Student: The target is a bacterial regulatory protein of the ArsR family: MLNDKNKKLLSLFSENKVLILKSLYECRENTCGCDLVATLGIPKNLVSYHLKQLREIGVVEETRCGKTKSYKIVDDEIERVGAILKIVELV

The starting nanobody, numbered sequentially along its chain, is: QVQLQESGGGLVQPGGSLRLSCSASGSISSAFLMGWYRQALGKQRELVANIDSDGDTDYIDSVKGRFTISRDNAKNMVYLQMNSLKPEDTAVYFCNAVYDDPYNPYDEVSYWGQGTQVTVSS

Predicted structure:
Amino acid sequence: MLNDKNKKLLSLFSENKVLILKSLYECRENTCGCDLVATLGIPKNLVSYHLKQLREIGVVEETRCGKTKSYKIVDDEIERVGAILKIVELV
Amino acid sequence: QVQLQESGGGLVQPGGSLRLSCSASGSISSAFLMGWYRQALGKQRELVANIDSDGDTDYIDSVKGRFTISRDNAKNMVYLQMNSLKPEDTAVYFCNAVYDDPYNPYDEVSYWGQGTQVTVSS
Repeated sequence: MLNDKNKKLLSLFSENKVLILKSLYECRENTCGCDLVATLGIPKNLVSYHLKQLREIGVVEETRCGKTKSYKIVDDEIERVGAILKIVELV
Repeated sequence: QVQLQESGGGLVQPGGSLRLSCSASGSISSAFLMGWYRQALGKQRELVANIDSDGDTDYIDSVKGRFTISRDNAKNMVYLQMNSLKPEDTAVYFCNAVYDDPYNPYDEVSYWGQGTQVTVSS
């Protein structure tokens, strides 16, 4: 039986989560210059749902771009995210 | 498993109105997101409107001010009121419901209806 940590990590392979992670990964050097919703073509409310889950998993954190909030991959998780994206052939 | 069934499609003249309905076989009160998508002949399925569990709505720019999404959790119904219809609104319209995956709450499961045809022509 998979435990809670196993389920969190496995969920990172889901389609919407890998697409969000790909977008954040590609913009990791210029977080404030990226528009996640426009890039993905996924409904705004669904993107928000997955970002909340990625924050709960500990892979994504909230950051600020002036008056607006934005998101970035947690620094210590960048290598894991890169590996996931390479495994599913998105990078 | 939730089964979704759309109804209310049909043929209408430009400027006309239609109300699409989506009946769910189970509770929609726990769905994080309900939505309407459309697919025109030879094109990819695209979002039209969605509504979350708090009642917040989102629309694509081409339908803002003309379309209104609503949900009735007590009746397990989602509606799309379409006013001022244009030929470019011609498509098959699909209802969508998004829930937490019961086996992994960090994933989602999505359900789709079979679609209802909307044709806007003079």

All structures and binding effects here are computed predictions, not experimental measurements.

What do L33F and Y106D do together in the nanobody?

Tutor: They are expected to hurt. The binder's L33, in CDR1, rests against the target's N45 and L46. Its Y106, in CDR3, hydrogen-bonds to the target's D4, touches D4, K7, K8 and I57, and bonds through its backbone to K17. The mutant has no reliable predicted placement. Trading that ring for a short acid may be costly, but the two edits cannot be separated.

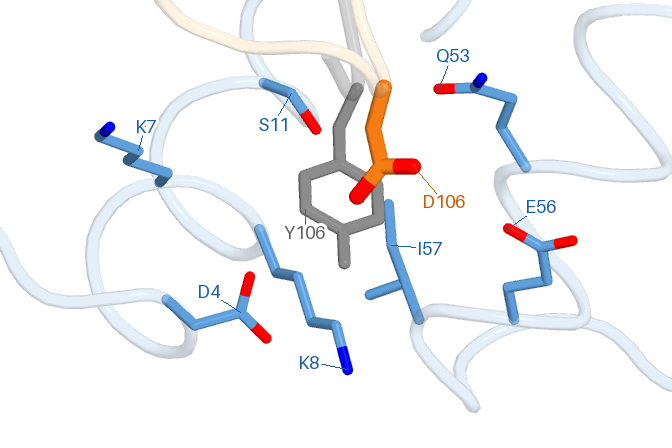
Y106D is overlaid on the earlier pose near target D4, K7, K8 and I57, with the old side chain gray, the new one orange and target residues blue. These views use one predicted model apiece and draw its polar contacts as dashes; the text follows the consensus of the predictions, so the two can differ.

Student: What about Y106F, which keeps the ring?

Tutor: The calculation disfavors it, and leaves the binding arrangement uncertain. Phenylalanine lacks only tyrosine's hydroxyl, so that group, a likely partner for the target's D4, seems to matter in the starting design.

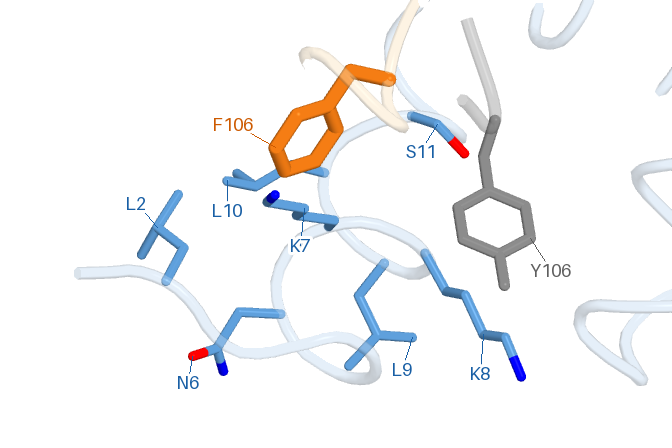
Y106F is overlaid on the earlier pose near target K7, K8 and S11.

Student: And D56S with Y106W?

Tutor: This mutant ranks worse, with no dependable pose. The binder's D56, in CDR2, only grazes the target's N45, whereas Y106 has several partners. Tryptophan's bulk could disturb those, though this pair does not isolate it.

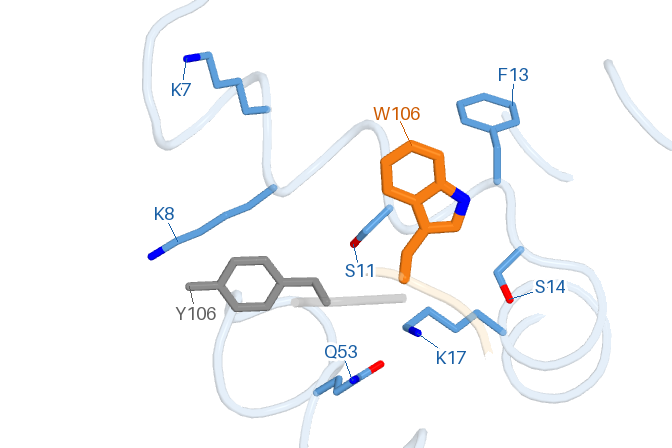
Y106W is shown with target K7, K8, K17 and Q53.

Student: How does D107F fare?

Tutor: It ranks about the same, so the starting design remains the current lead. In CDR3, D107 touches the target's S11, while phenylalanine reaches L10, S11 and S14. The binder's Y106 gains contact with Q53 but loses its bond and packing with D4, and N104 loses its bond to the target's K7 backbone. The gains and losses may cancel.

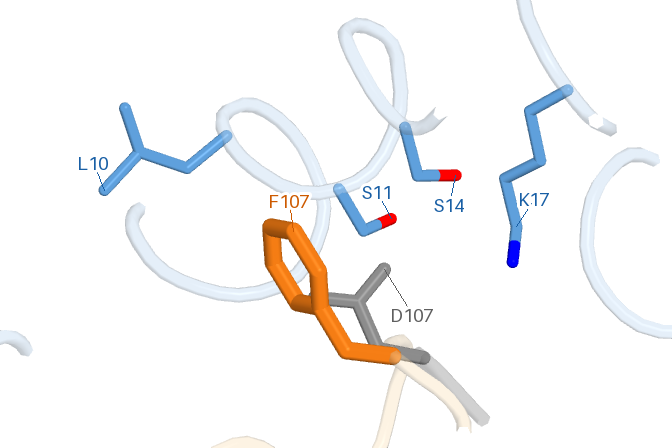
D107F is shown with target L10, S11 and S14.

Student: What if N104 becomes serine?

Tutor: N104S is predicted to destabilize the complex. This CDR3 asparagine lies against the target's K7 and hydrogen-bonds to its backbone. Serine may be too short to do the same, although the mutant's placement is too uncertain to tell.

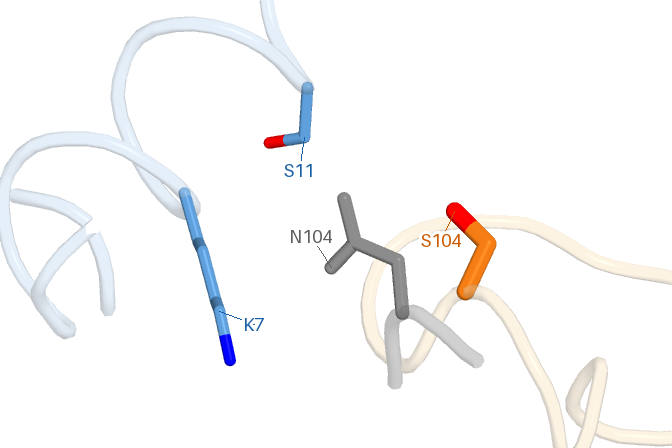
N104S is shown with target K7 and S11.

Student: What happens with F32I and L33Y in CDR1?

Tutor: They are expected to reduce affinity. The binder's F32 lies against the target's Y49, and L33 against N45 and L46. One edit removes an aromatic ring and the other adds a larger, more polar side chain. Either could spoil the fit, and no trustworthy pose emerges.

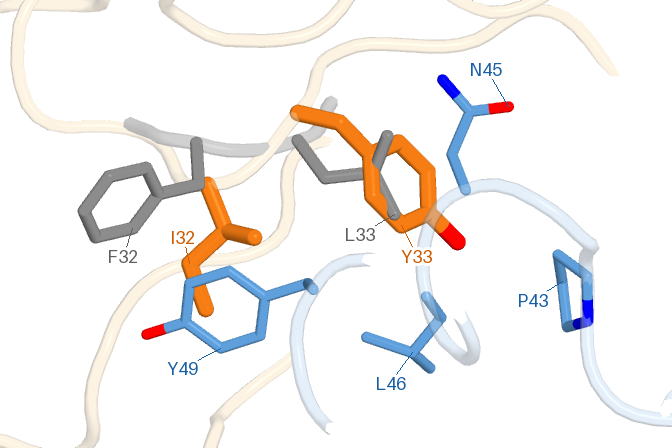
F32I and L33Y are shown with target N45, L46 and Y49.

Student: And F32W with D56E?

Tutor: That pair is disfavored by the calculation. Both keep their chemical character but grow, at the binder's contacts with Y49 and N45 respectively. Crowding is possible, but without a clear pose the contacts offer no explanation.

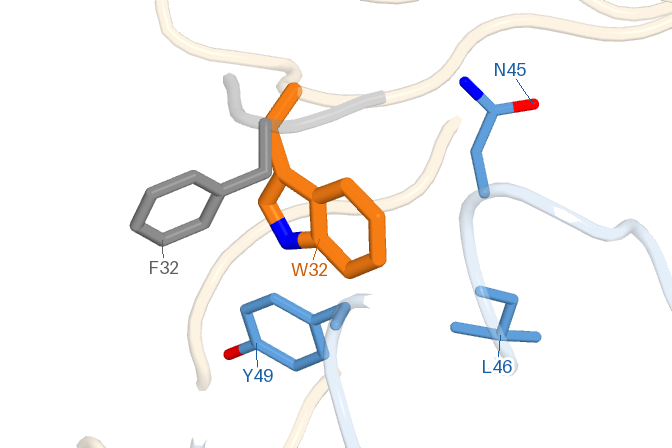
F32W is shown with target N45, L46 and Y49.

Student: What does P105N do?

Tutor: It is expected to hurt, and the binding mode becomes unclear. The binder's P105 hydrogen-bonds to the target's Q53 through its backbone. Asparagine could offer the same backbone oxygen, so proline's value may lie in holding CDR3 in shape.

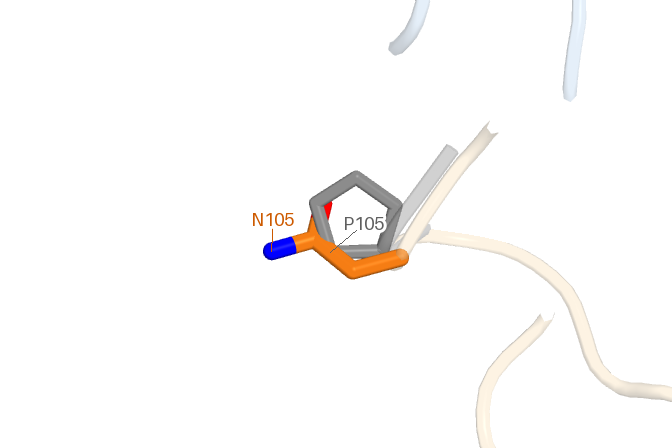
P105N is shown with no target residue close enough to be drawn.

Student: How about D107H?

Tutor: It ranks worse. Histidine replaces the aspartate beside the target's S11 with a polar ring, and no convincing pose results. Removing the negative charge is apparently not enough.

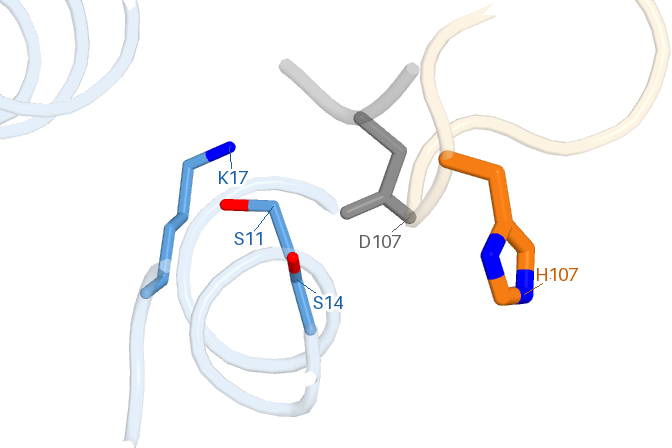
D107H is shown with target S11, S14 and K17.

Student: And D107E, which keeps the charge?

Tutor: The calculation disfavors that too, again without a settled placement. Glutamate extends the acid by one carbon, which may be awkward to accommodate where aspartate meets the target's S11.

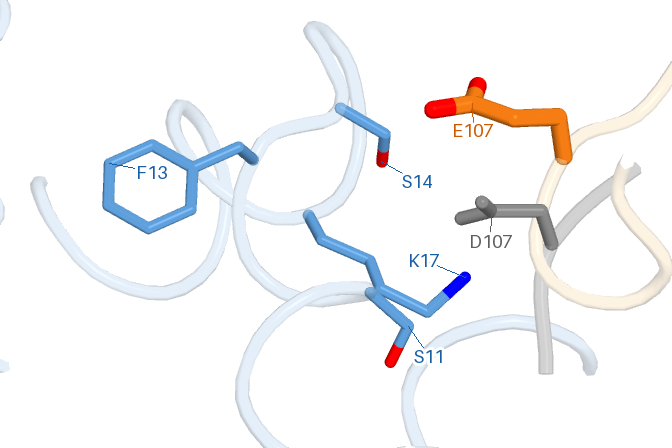
D107E is shown with target S11, S14 and K17.

Student: What about D58G with Y106K?

Tutor: They are predicted to destabilize the complex. Glycine removes the CDR2 side chain that touches the target's K44, while lysine replaces the ring near K7 and K8 with a positive charge they could repel. The pose is unreliable, and either edit could be responsible.

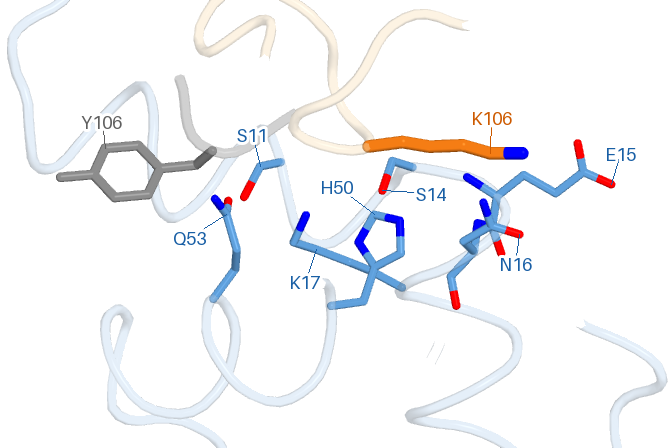
Y106K is overlaid on the earlier pose near target K17, H50 and Q53.

Student: What does D107L do?

Tutor: It is expected to enhance affinity greatly, and this mutant becomes the current lead. Leucine touches the target's S11 just as aspartate does, so new partners do not explain the gain. Perhaps a nonpolar side chain is cheaper to bury against this helix than aspartate, glutamate or histidine, while leucine avoids the neighboring losses seen with the bulkier phenylalanine.

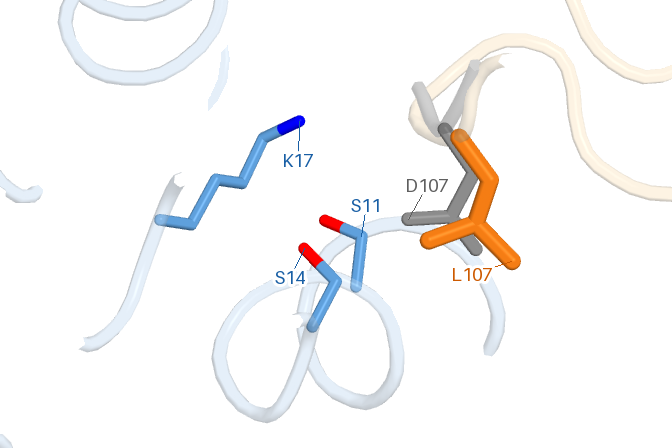
D107L is shown with target S11, S14 and K17.

Student: With L107 in place, what about V98Q?

Tutor: It is expected to help, and joins D107L in the current lead. In CDR3, V98 has no steady contact with the target, whereas the longer glutamine just brushes L46. Meanwhile, the binder's Y106 stops resting against D4. These small shifts do not clearly account for the improvement.

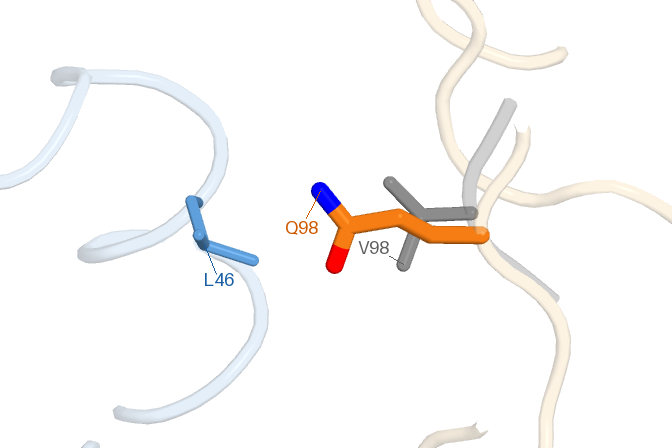
V98Q is shown with target L46.

Student: And adding D58I with E108S?

Tutor: The calculation favors the pair, and both carry forward into the current lead. Position 58 switches from touching the target's K44 to lying against N45. In CDR3, E108 hydrogen-bonds to the target's N16 and H50, but serine makes no lasting contact. The binder's F32 also loses a contact with L46. Better packing by isoleucine, or shedding two acids, might outweigh those losses, but neither edit can be credited alone.

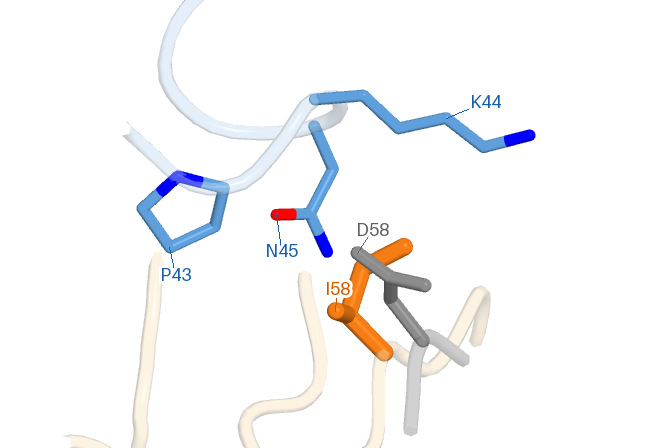
D58I is shown with target P43, K44 and N45.

Student: What do F32L and D56N do on that background?

Tutor: They rank far worse than the current lead. Leucine still meets the target's Y49, and N56 skims P43, K44 and N45. Although the binder's Y106 gains contact with Q53, its framework residue L47 loses P43, and N50 in CDR2 loses its hydrogen bond to N45. The pair seems to loosen the hold on this patch, with each edit's share unknown.

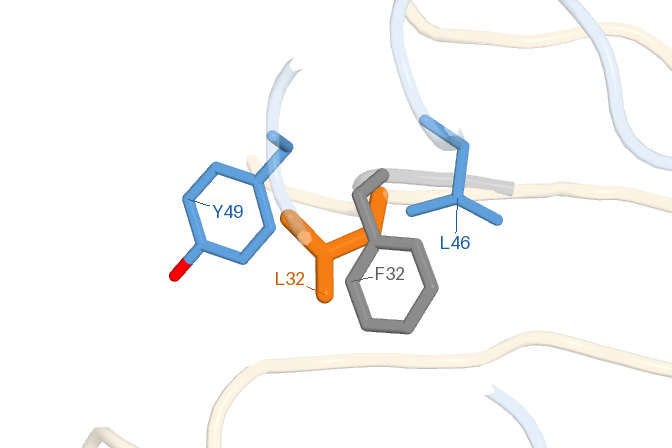
F32L is shown near target L46 and Y49, with the old binder overlaid on the new pose.

Student: How does Y106W fare by itself?

Tutor: It is expected to reduce affinity sharply. In the current lead, Y106 nestles against the target's K8 and I57 and keeps its backbone bond to K17. With tryptophan, no credible pose is found, suggesting that the larger ring system fits poorly.

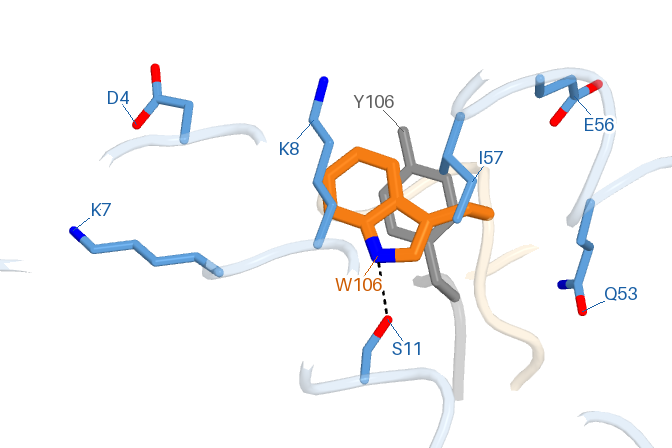
Y106W is shown with target K7, K8, Q53 and I57.

Student: And Y106Q?

Tutor: It is strongly disfavored by the calculation, and its placement is uncertain. Glutamine can hydrogen-bond but offers no aromatic face to the target's K8 and I57. Since phenylalanine and tryptophan also rank worse, the site seems to need tyrosine's particular mix of size, ring and hydroxyl.

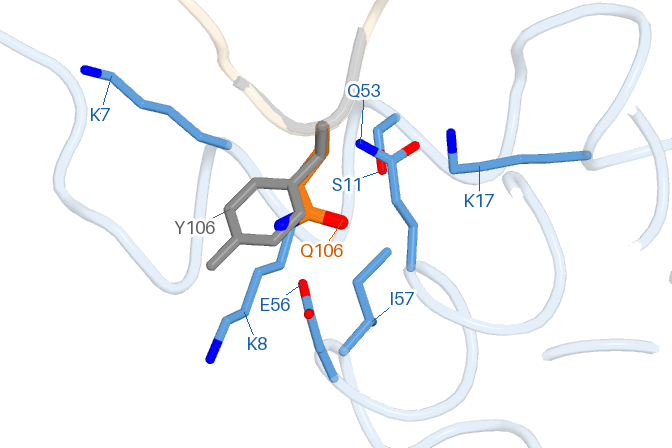
Y106Q is overlaid on the earlier pose near target K8, K17 and I57.

Student: Which design comes out best overall?

Tutor: The one carrying D58I, V98Q, D107L and E108S. It ranks far better than the start, and its interface is predicted with confidence.

Its sequence is: QVQLQESGGGLVQPGGSLRLSCSASGSISSAFLMGWYRQALGKQRELVANIDSDGDTIYIDSVKGRFTISRDNAKNMVYLQMNSLKPEDTAVYFCNAQYDDPYNPYLSVSYWGQGTQVTVSS

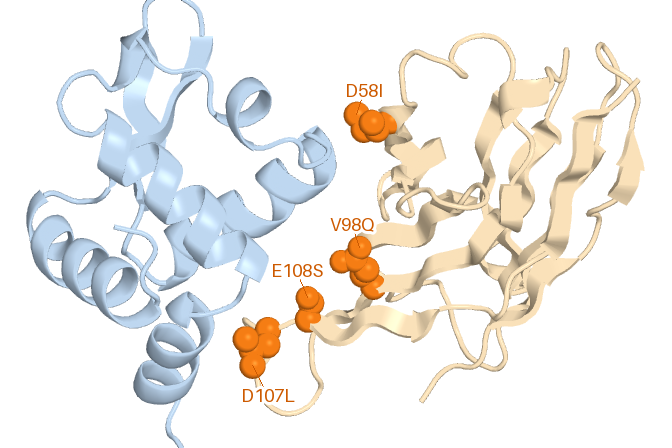
The whole final complex is shown with the target pale blue, the binder pale orange and the side chains that differ from the start as orange spheres.

Student: So what does this target want from a binder?

Tutor: The predictions favor a grip on two largely helical patches. On one, CDR3 supplies tyrosine at 106 against the target's K8 and I57, asparagine at 104 bonding to the K7 backbone, and a moderately sized nonpolar leucine at 107 against S11. The backbones of the binder's Y103, P105 and Y106 bond to K7, Q53 and K17 respectively, so loop shape probably matters too.

On the other patch, the binder's hydrophobic F32, L33, L47 and I58 cover the target's Y49, L46, P43 and N45 respectively, while its polar N50 and D100 hydrogen-bond to N45 and Y49. Glutamine is favored at 98, and I58 with S108 as a pair.

The predictions argue against replacing Y106, shortening N104 to serine, swapping P105 for asparagine, or putting glutamate or histidine at 107. Keeping F32 and L33 also looks prudent, though the evidence there comes only from paired edits.